Mutating a minibinder against a bacterial metallopeptidase family protein

The target is a bacterial metallopeptidase family protein, with this sequence: MPHPKLLRLAETEVERARGQLPEEVRAASEECLVTYEDIEDALEEDDELPDDLLGLFEGYNRMDPLPAGPADMPRIRLFLDNLWDYASGDEHQYRKEVRVTWLHELGHYLGWGEEEIEALGLG

The starting minibinder has this sequence: MSKVLESLKELFIELLEKDVTDAEEISKRVVKAIKKFDPDDWSEQEQNQLILVKFLLKKMRGSSAEEIKKNMKEAIKILEGMIEEQKKEEQ

The two are predicted to dock like this:
């Protein structure tokens, strides 16, 4: 369970950042569920995950829109404890890293490779 | 920041003049052009506009040559609008 402060900051930042996206990109971003997690909880369910993940995209991507079962619906997982540690406990930096990580994973949904995402300053 | 937007605009104009309609080549050229600039210098708004440009390029995958040209022309219009907005803010 994420710390309530970290959860509130991340939810607020994702919604703010989404509202600033151009309409076509914003609409695409609404197709992905966002979950706010602690890495420790995620590792209890899947111990093969890297323990330093900041975010993770799962599910089908927009370029291969084959309908799969409900379990394949696209989602972006944000690991708030790791994001806070990455930001060295600074709230301004935390919000910045939340936005960057969310957009990074959205890039995977949009079908972009890592080099394309990094070129946009989302690495 | 207007430097990256102007560079991309000039690239799309060049690609249209040379009749380049290979979506993979266009995407590679765009990434190469963006990499010349430091993303730490971008405002959030500028980054969001670059994201939109990249989003439009991804729509070109599997498209006809005609659609690809149409999308590059649209990208030029978006870039021109953003460049003009930045010039107004500097005044």
């Amino acid at each position: 369970m994420p710390h309530p402060k970290l959860l509130r900051l991340a939810e607020t930042e994702v919604e703010r950042a989404r509202g600033q996206l151009p309409e076509e990109v914003r609409a695409a971003s609404e197709e992905c569920l966002v979950t706010y997690e602690d890495i420790e909880d995620a590792l209890e369910e899947d111990d093969e995950l890297p323990d330093d993940l900041l975010g993770l995209f799962e599910g089908y991507n927009r370029m291969d829109p084959l309908p799969a079962g409900p379990a394949d619906m696209p989602r972006i997982r944000l690991f708030l404890d790791n994001l806070w540690d990455y930001a060295s406990g600074d709230e301004h930096q935390y919000r910045k890293e939340v936005r960057v990580t969310w957009l990074h994973e959205l890039g995977h949904y949009l079908g972009w490779g890592e080099e394309e995402i990094e070129a946009l300053g989302l690495g | 920041m207007s430097k990256v937007l102007e560079s991309l605009k000039e690239l799309f104009i060049e690609l249209l003049e040379k009749d380049v309609t290979d979506a993979e080549e266009i995407s590679k050229r765009v990434v190469k052009a963006i990499k010349k600039f430091d993303p730490d210098d971008w405002s959030e708004q500028e980054q969001n506009q670059l994201i939109l440009v990249k989003f439009l390029l991804k729509k070109m995958r599997g498209s006809s040559a005609e659609e690809i040209k149409k999308n590059m022309k649209e990208a030029i219009k978006i870039l021109e609008g953003m460049i003009e907005e930045q010039k107004k803010e500097e005044q």

All structures and binding effects described here come from computation, not from experiment.

The starting design serves as the template, meaning the best design so far. The first mutant combines E44→H, Q47→W and L52→V in binder helix 3, and is predicted to weaken binding greatly. In the template, E44 forms salt bridges with target R16 and R99, Q47 hydrogen-bonds to R99 and the backbone of L120 and G121, and L52 rests on P22 and V25. The mutant cannot be placed reliably on the target. Losing the polar network around R99 is a plausible cause, but the mutations cannot be judged separately.

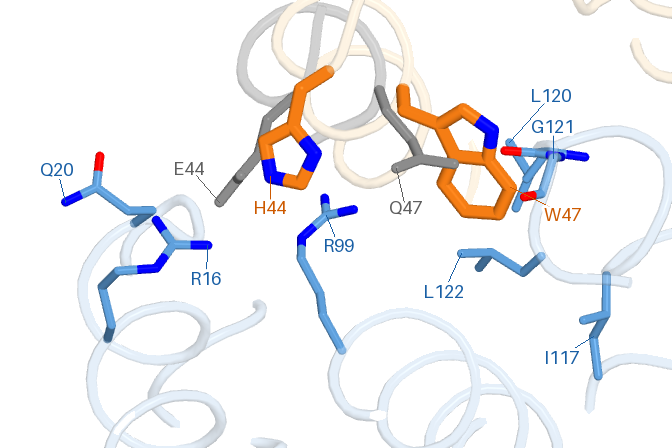
Q47→W and E44→H overlaid on the template's pose near target R16, R99 and L120, with old side chains gray, new ones orange and target residues blue. In every panel, a dashed line is a polar contact in that particular model; the description keeps to bonds found in a majority of the models.

With F55→I, also in helix 3, predicted affinity decreases sharply. The phenylalanine spans target E24, V25, A28, R62 and L110. Isoleucine keeps E24 and L110 and touches W112, but loses the rest, and packing elsewhere loosens too. A side chain that branches so near the backbone probably fits this largely nonpolar patch poorly.

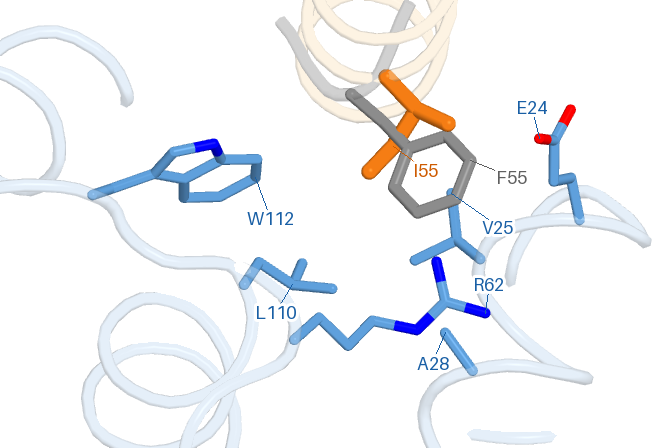
F55→I with target E24, V25, A28, R62, L110 and W112.

The neighboring mutation K54→M is predicted to strengthen binding. Lysine lies against target W112, E116 and L120 and forms a salt bridge with E116. Methionine gives up the bridge but keeps the packing, while binder V31 gains contact with target E115. The likely explanation is that a site flanked by tryptophan and leucine accommodates a flexible nonpolar chain better than a lysine. This mutant becomes the template.

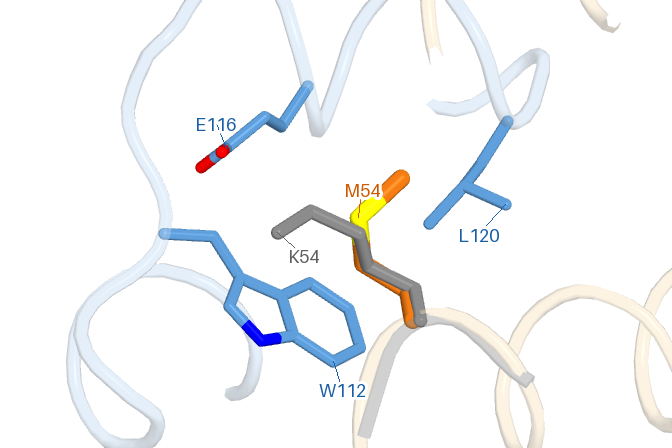
K54→M with target W112, E116 and L120.

Combining V31→F in helix 2 with Q47→K and F55→Y in helix 3 is predicted to be very harmful. F31 adds target A119 to valine's contacts, and Y55 hydrogen-bonds to target R62 but leaves A28. K47 loses glutamine's hydrogen bonds to target R99 and L120, and binder N48 also lets go of R99. A positive charge near that arginine may disrupt the network, though the other mutations could share the blame.

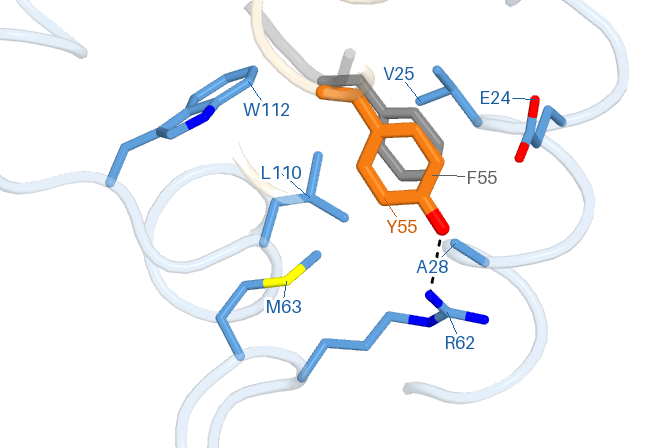
F55→Y with target E24, V25, A28, R62, M63 and L110.

The helix 3 mutant L52→I, M54→E, K58→L leaves predicted affinity about the same. I52 keeps target P22 but loses V25, while L58 packs against target L110, G111 and W112, where lysine made little contact. E54 retains methionine's packing partners and adds a backbone hydrogen bond to target W112. Position 54 therefore need not be strictly nonpolar, at least alongside these mutations. The template is kept.

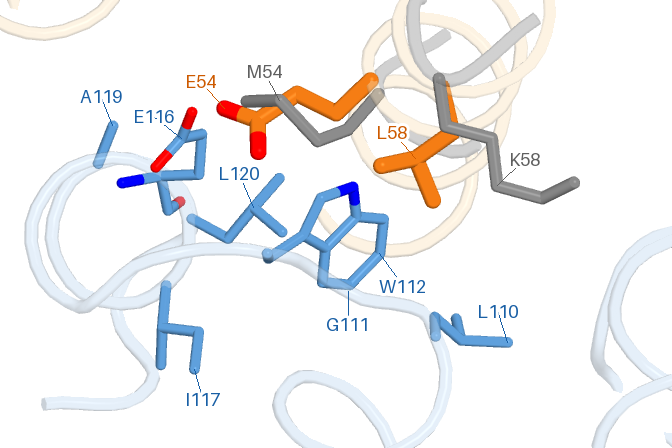
M54→E and K58→L with target L110, G111, W112, E116 and L120.

W42→M, in the loop before helix 3, is predicted to be harmless. Tryptophan rests on target L120, whereas methionine only grazes A119 and L120. The large ring seems to contribute little, but replacing it brings no gain, so W42 stays.

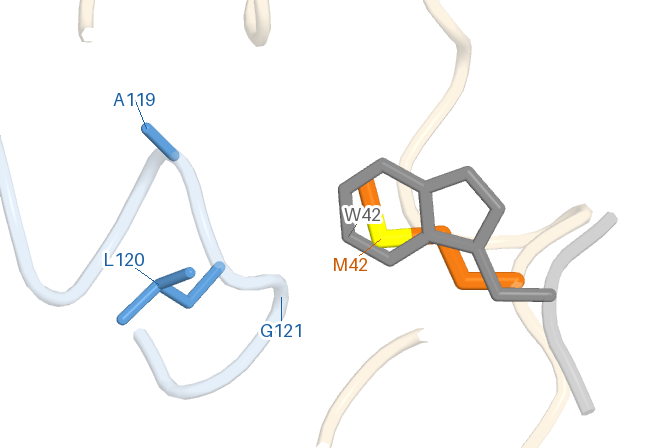
W42→M with target A119, L120 and G121.

L52→F in helix 3 has essentially no predicted effect on binding. Phenylalanine preserves leucine's contacts with target P22 and V25 and extends to E24. There is evidently room for a ring, but the added surface alone does not appear to help.

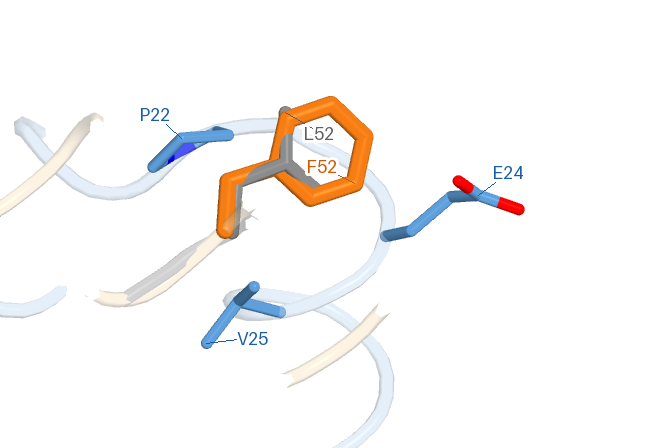
L52→F with target P22, E24 and V25.

When N48→H, I51→K and F55→M are made together along helix 3, predicted affinity decreases steeply. In the template, N48 hydrogen-bonds to target R99 and the Q20 backbone, I51 sits on V25 and L103, and F55 covers the adjoining patch. No dependable binding arrangement emerges for the mutant. Burying a lysine among nonpolar residues would be costly, although nothing here isolates that mutation.

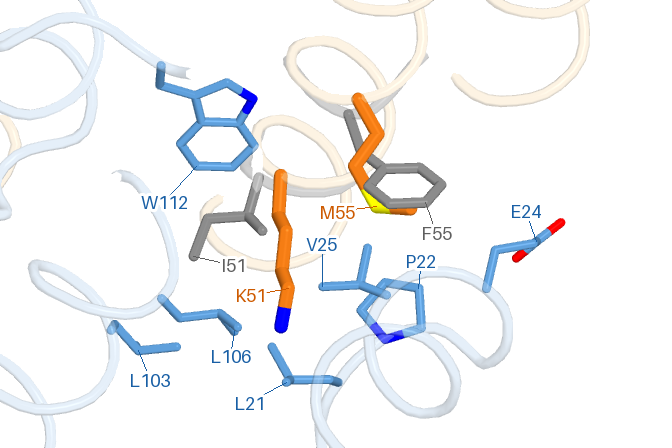
F55→M and I51→K overlaid on the template's pose near target V25, L103 and W112.

V31→I in helix 2 is predicted to be neutral. Both side chains touch target E115 and E116, so the extra methyl group finds no new partner. Binder S27 loses its hydrogen bond to E116 and small contacts appear elsewhere, with no net benefit.

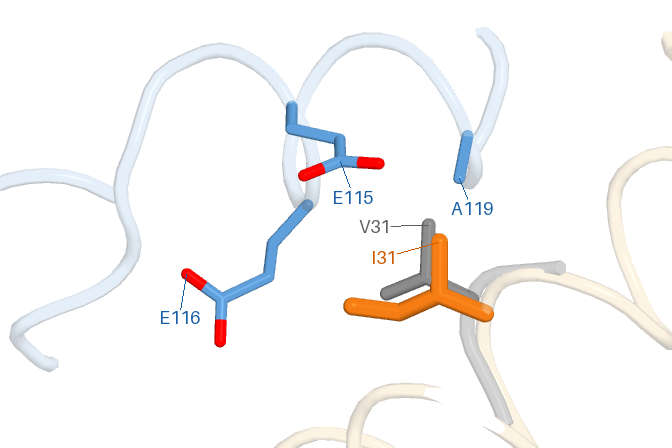
V31→I with target E115, E116 and A119.

One helical turn away, S27→K also leaves predicted affinity essentially unchanged. Serine's hydrogen bond to target E116 gives way to packing and a salt bridge. The charges are complementary, but ion pairs compete with water, which may explain why this one adds so little. The template remains the K54→M mutant.

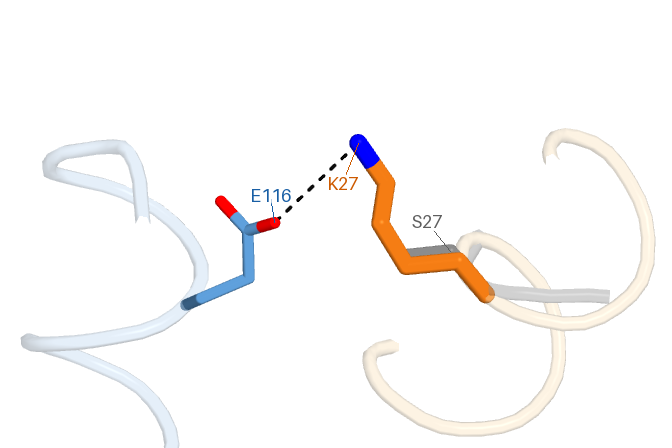
S27→K with target E116.

The mutant carrying F55→L in helix 3 and the loop mutations P39→S and R61→F is predicted to bind about as well as the template. S39 only brushes target G121, on which proline rested, and F61 has no steady partner where arginine grazed target M63. L55 loses target A28 but holds E24, V25 and L110. An aromatic ring is thus dispensable in this combination. Leucine branches farther from the backbone than isoleucine, and its hold on V25 may explain the difference between them.

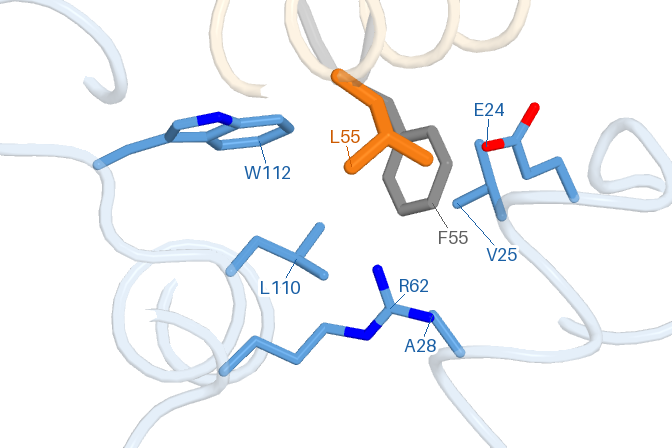
F55→L with target E24, V25, A28 and L110.

With S27→R in helix 2 and L52→H and K58→Q in helix 3, predicted affinity increases. R27 replaces serine's hydrogen bond with packing and a salt bridge to target E116. H52 keeps leucine's contacts with target P22 and V25 and adds packing and a hydrogen bond to E24. Q58 settles against target M63, G111 and W112, where lysine was loosely engaged. Similar contacts from K27, F52 and L58 gave no gain, so the histidine's hydrogen bond or the combined effect may matter, but no single mutation can take the credit. This mutant is the new template.

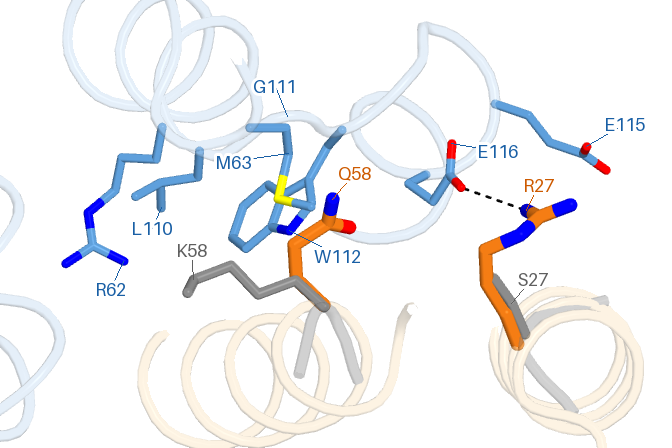
K58→Q and S27→R with target M63, G111, W112 and E116.

M72→Q in helix 4 is predicted to be harmless and is not kept. Neither side chain makes lasting contact with the target, which fits the lack of change.

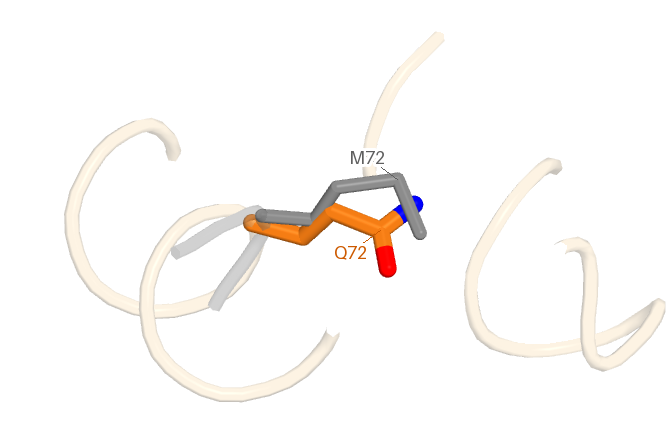
M72→Q, with no target residue near enough to be drawn.

The charge reversal K59→E in helix 3 makes little difference to predicted affinity. Lysine forms a salt bridge with target E24, while glutamate pairs with target R62 instead. With both charges within reach, one ion pair probably just substitutes for the other.

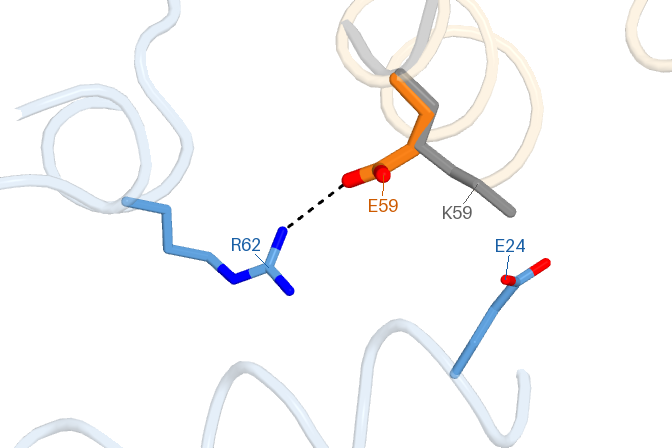
K59→E with target E24 and R62.

K35→Y in helix 2 is predicted to be neutral. Lysine forms a salt bridge with target E115 and touches A119. Tyrosine hydrogen-bonds to the E115 backbone and lies across E115, E118 and A119. The broader contact may simply offset the lost bridge, and K35 stays.

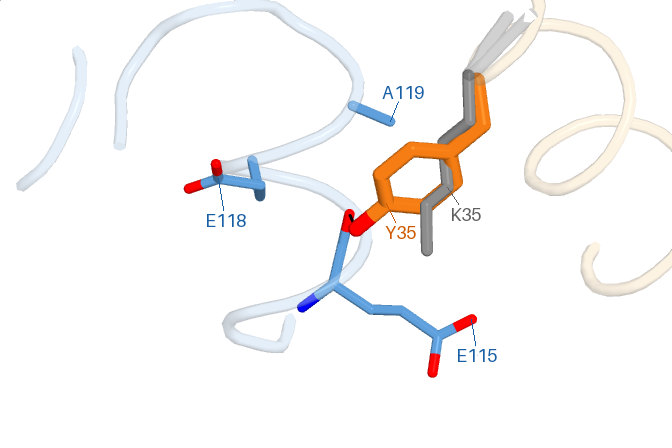
K35→Y with target E115, E118 and A119.

R27→Y in helix 2, joined by Q47→N and N48→F in helix 3, is predicted to weaken binding severely. Y27 still touches target E116 but cannot form a salt bridge. The shorter N47 loses the hydrogen bonds to target R99 and L120. F48 packs against target A17, Q20, L21 and L103 but gives up asparagine's hydrogen bonds to Q20 and R99. The new packing probably cannot repay the loss of this polar network, although the individual costs are unknown.

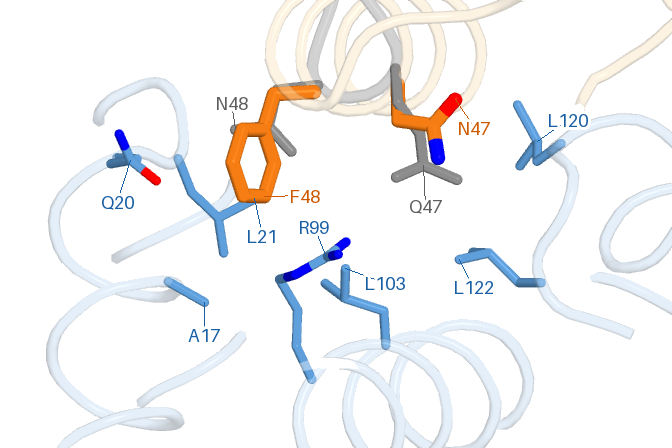
N48→F and Q47→N with target Q20, L21, R99, L103 and L120.

The loop mutations W42→I and R61→Q, together with Q58→I in helix 3, leave predicted affinity about level. I42 loses tryptophan's contact with target L120, I58 keeps target M63 and W112 but not G111, and Q61, like arginine, only skims the surface. These positions appear tolerant, and the template is retained.

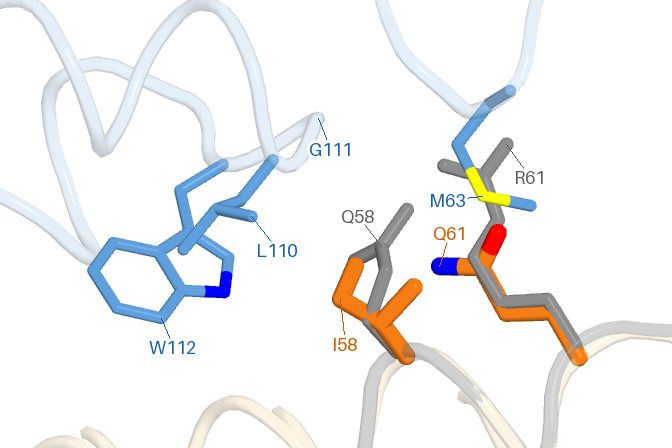
Q58→I and R61→Q with target M63, L110, G111 and W112.

The best design overall carries S27→R, L52→H, K54→M and K58→Q. It is predicted to bind far more strongly than the starting design, with a confidently modelled interface, and has this sequence: MSKVLESLKELFIELLEKDVTDAEEIRKRVVKAIKKFDPDDWSEQEQNQLIHVMFLLQKMRGSSAEEIKKNMKEAIKILEGMIEEQKKEEQ

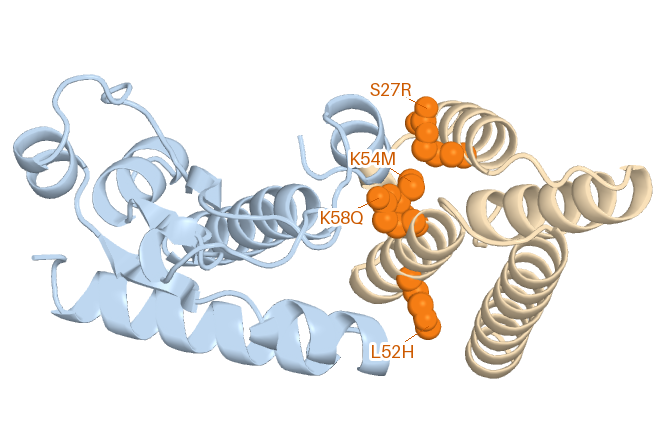
The whole final complex, with the target pale blue, the binder pale orange and side chains that differ from the start as orange spheres.

The predictions favor an interface carried by binder helix 3. At one end, acidic E44 and the amides Q47 and N48 engage target R16, R99 and nearby backbone groups. Every mutant that disturbed this group fared much worse, though each carried several mutations. In the middle, the predictions favor nonpolar I51 against target V25 and L103, methionine over lysine at 54 beside target W112 and L120, and phenylalanine at 55 against target V25, A28 and L110, with leucine a possible substitute.

Around this core, the favored combination is R27 at target E116, H52 at target E24 and Q58 at target M63 and W112. Binder positions 31, 35, 39, 42, 59, 61 and 72 accepted substitutions without a predicted gain. The predictions argue against isoleucine at 55 and, less directly, against a charge at 51 or trading the hydrogen bonds of 47 and 48 for bulk.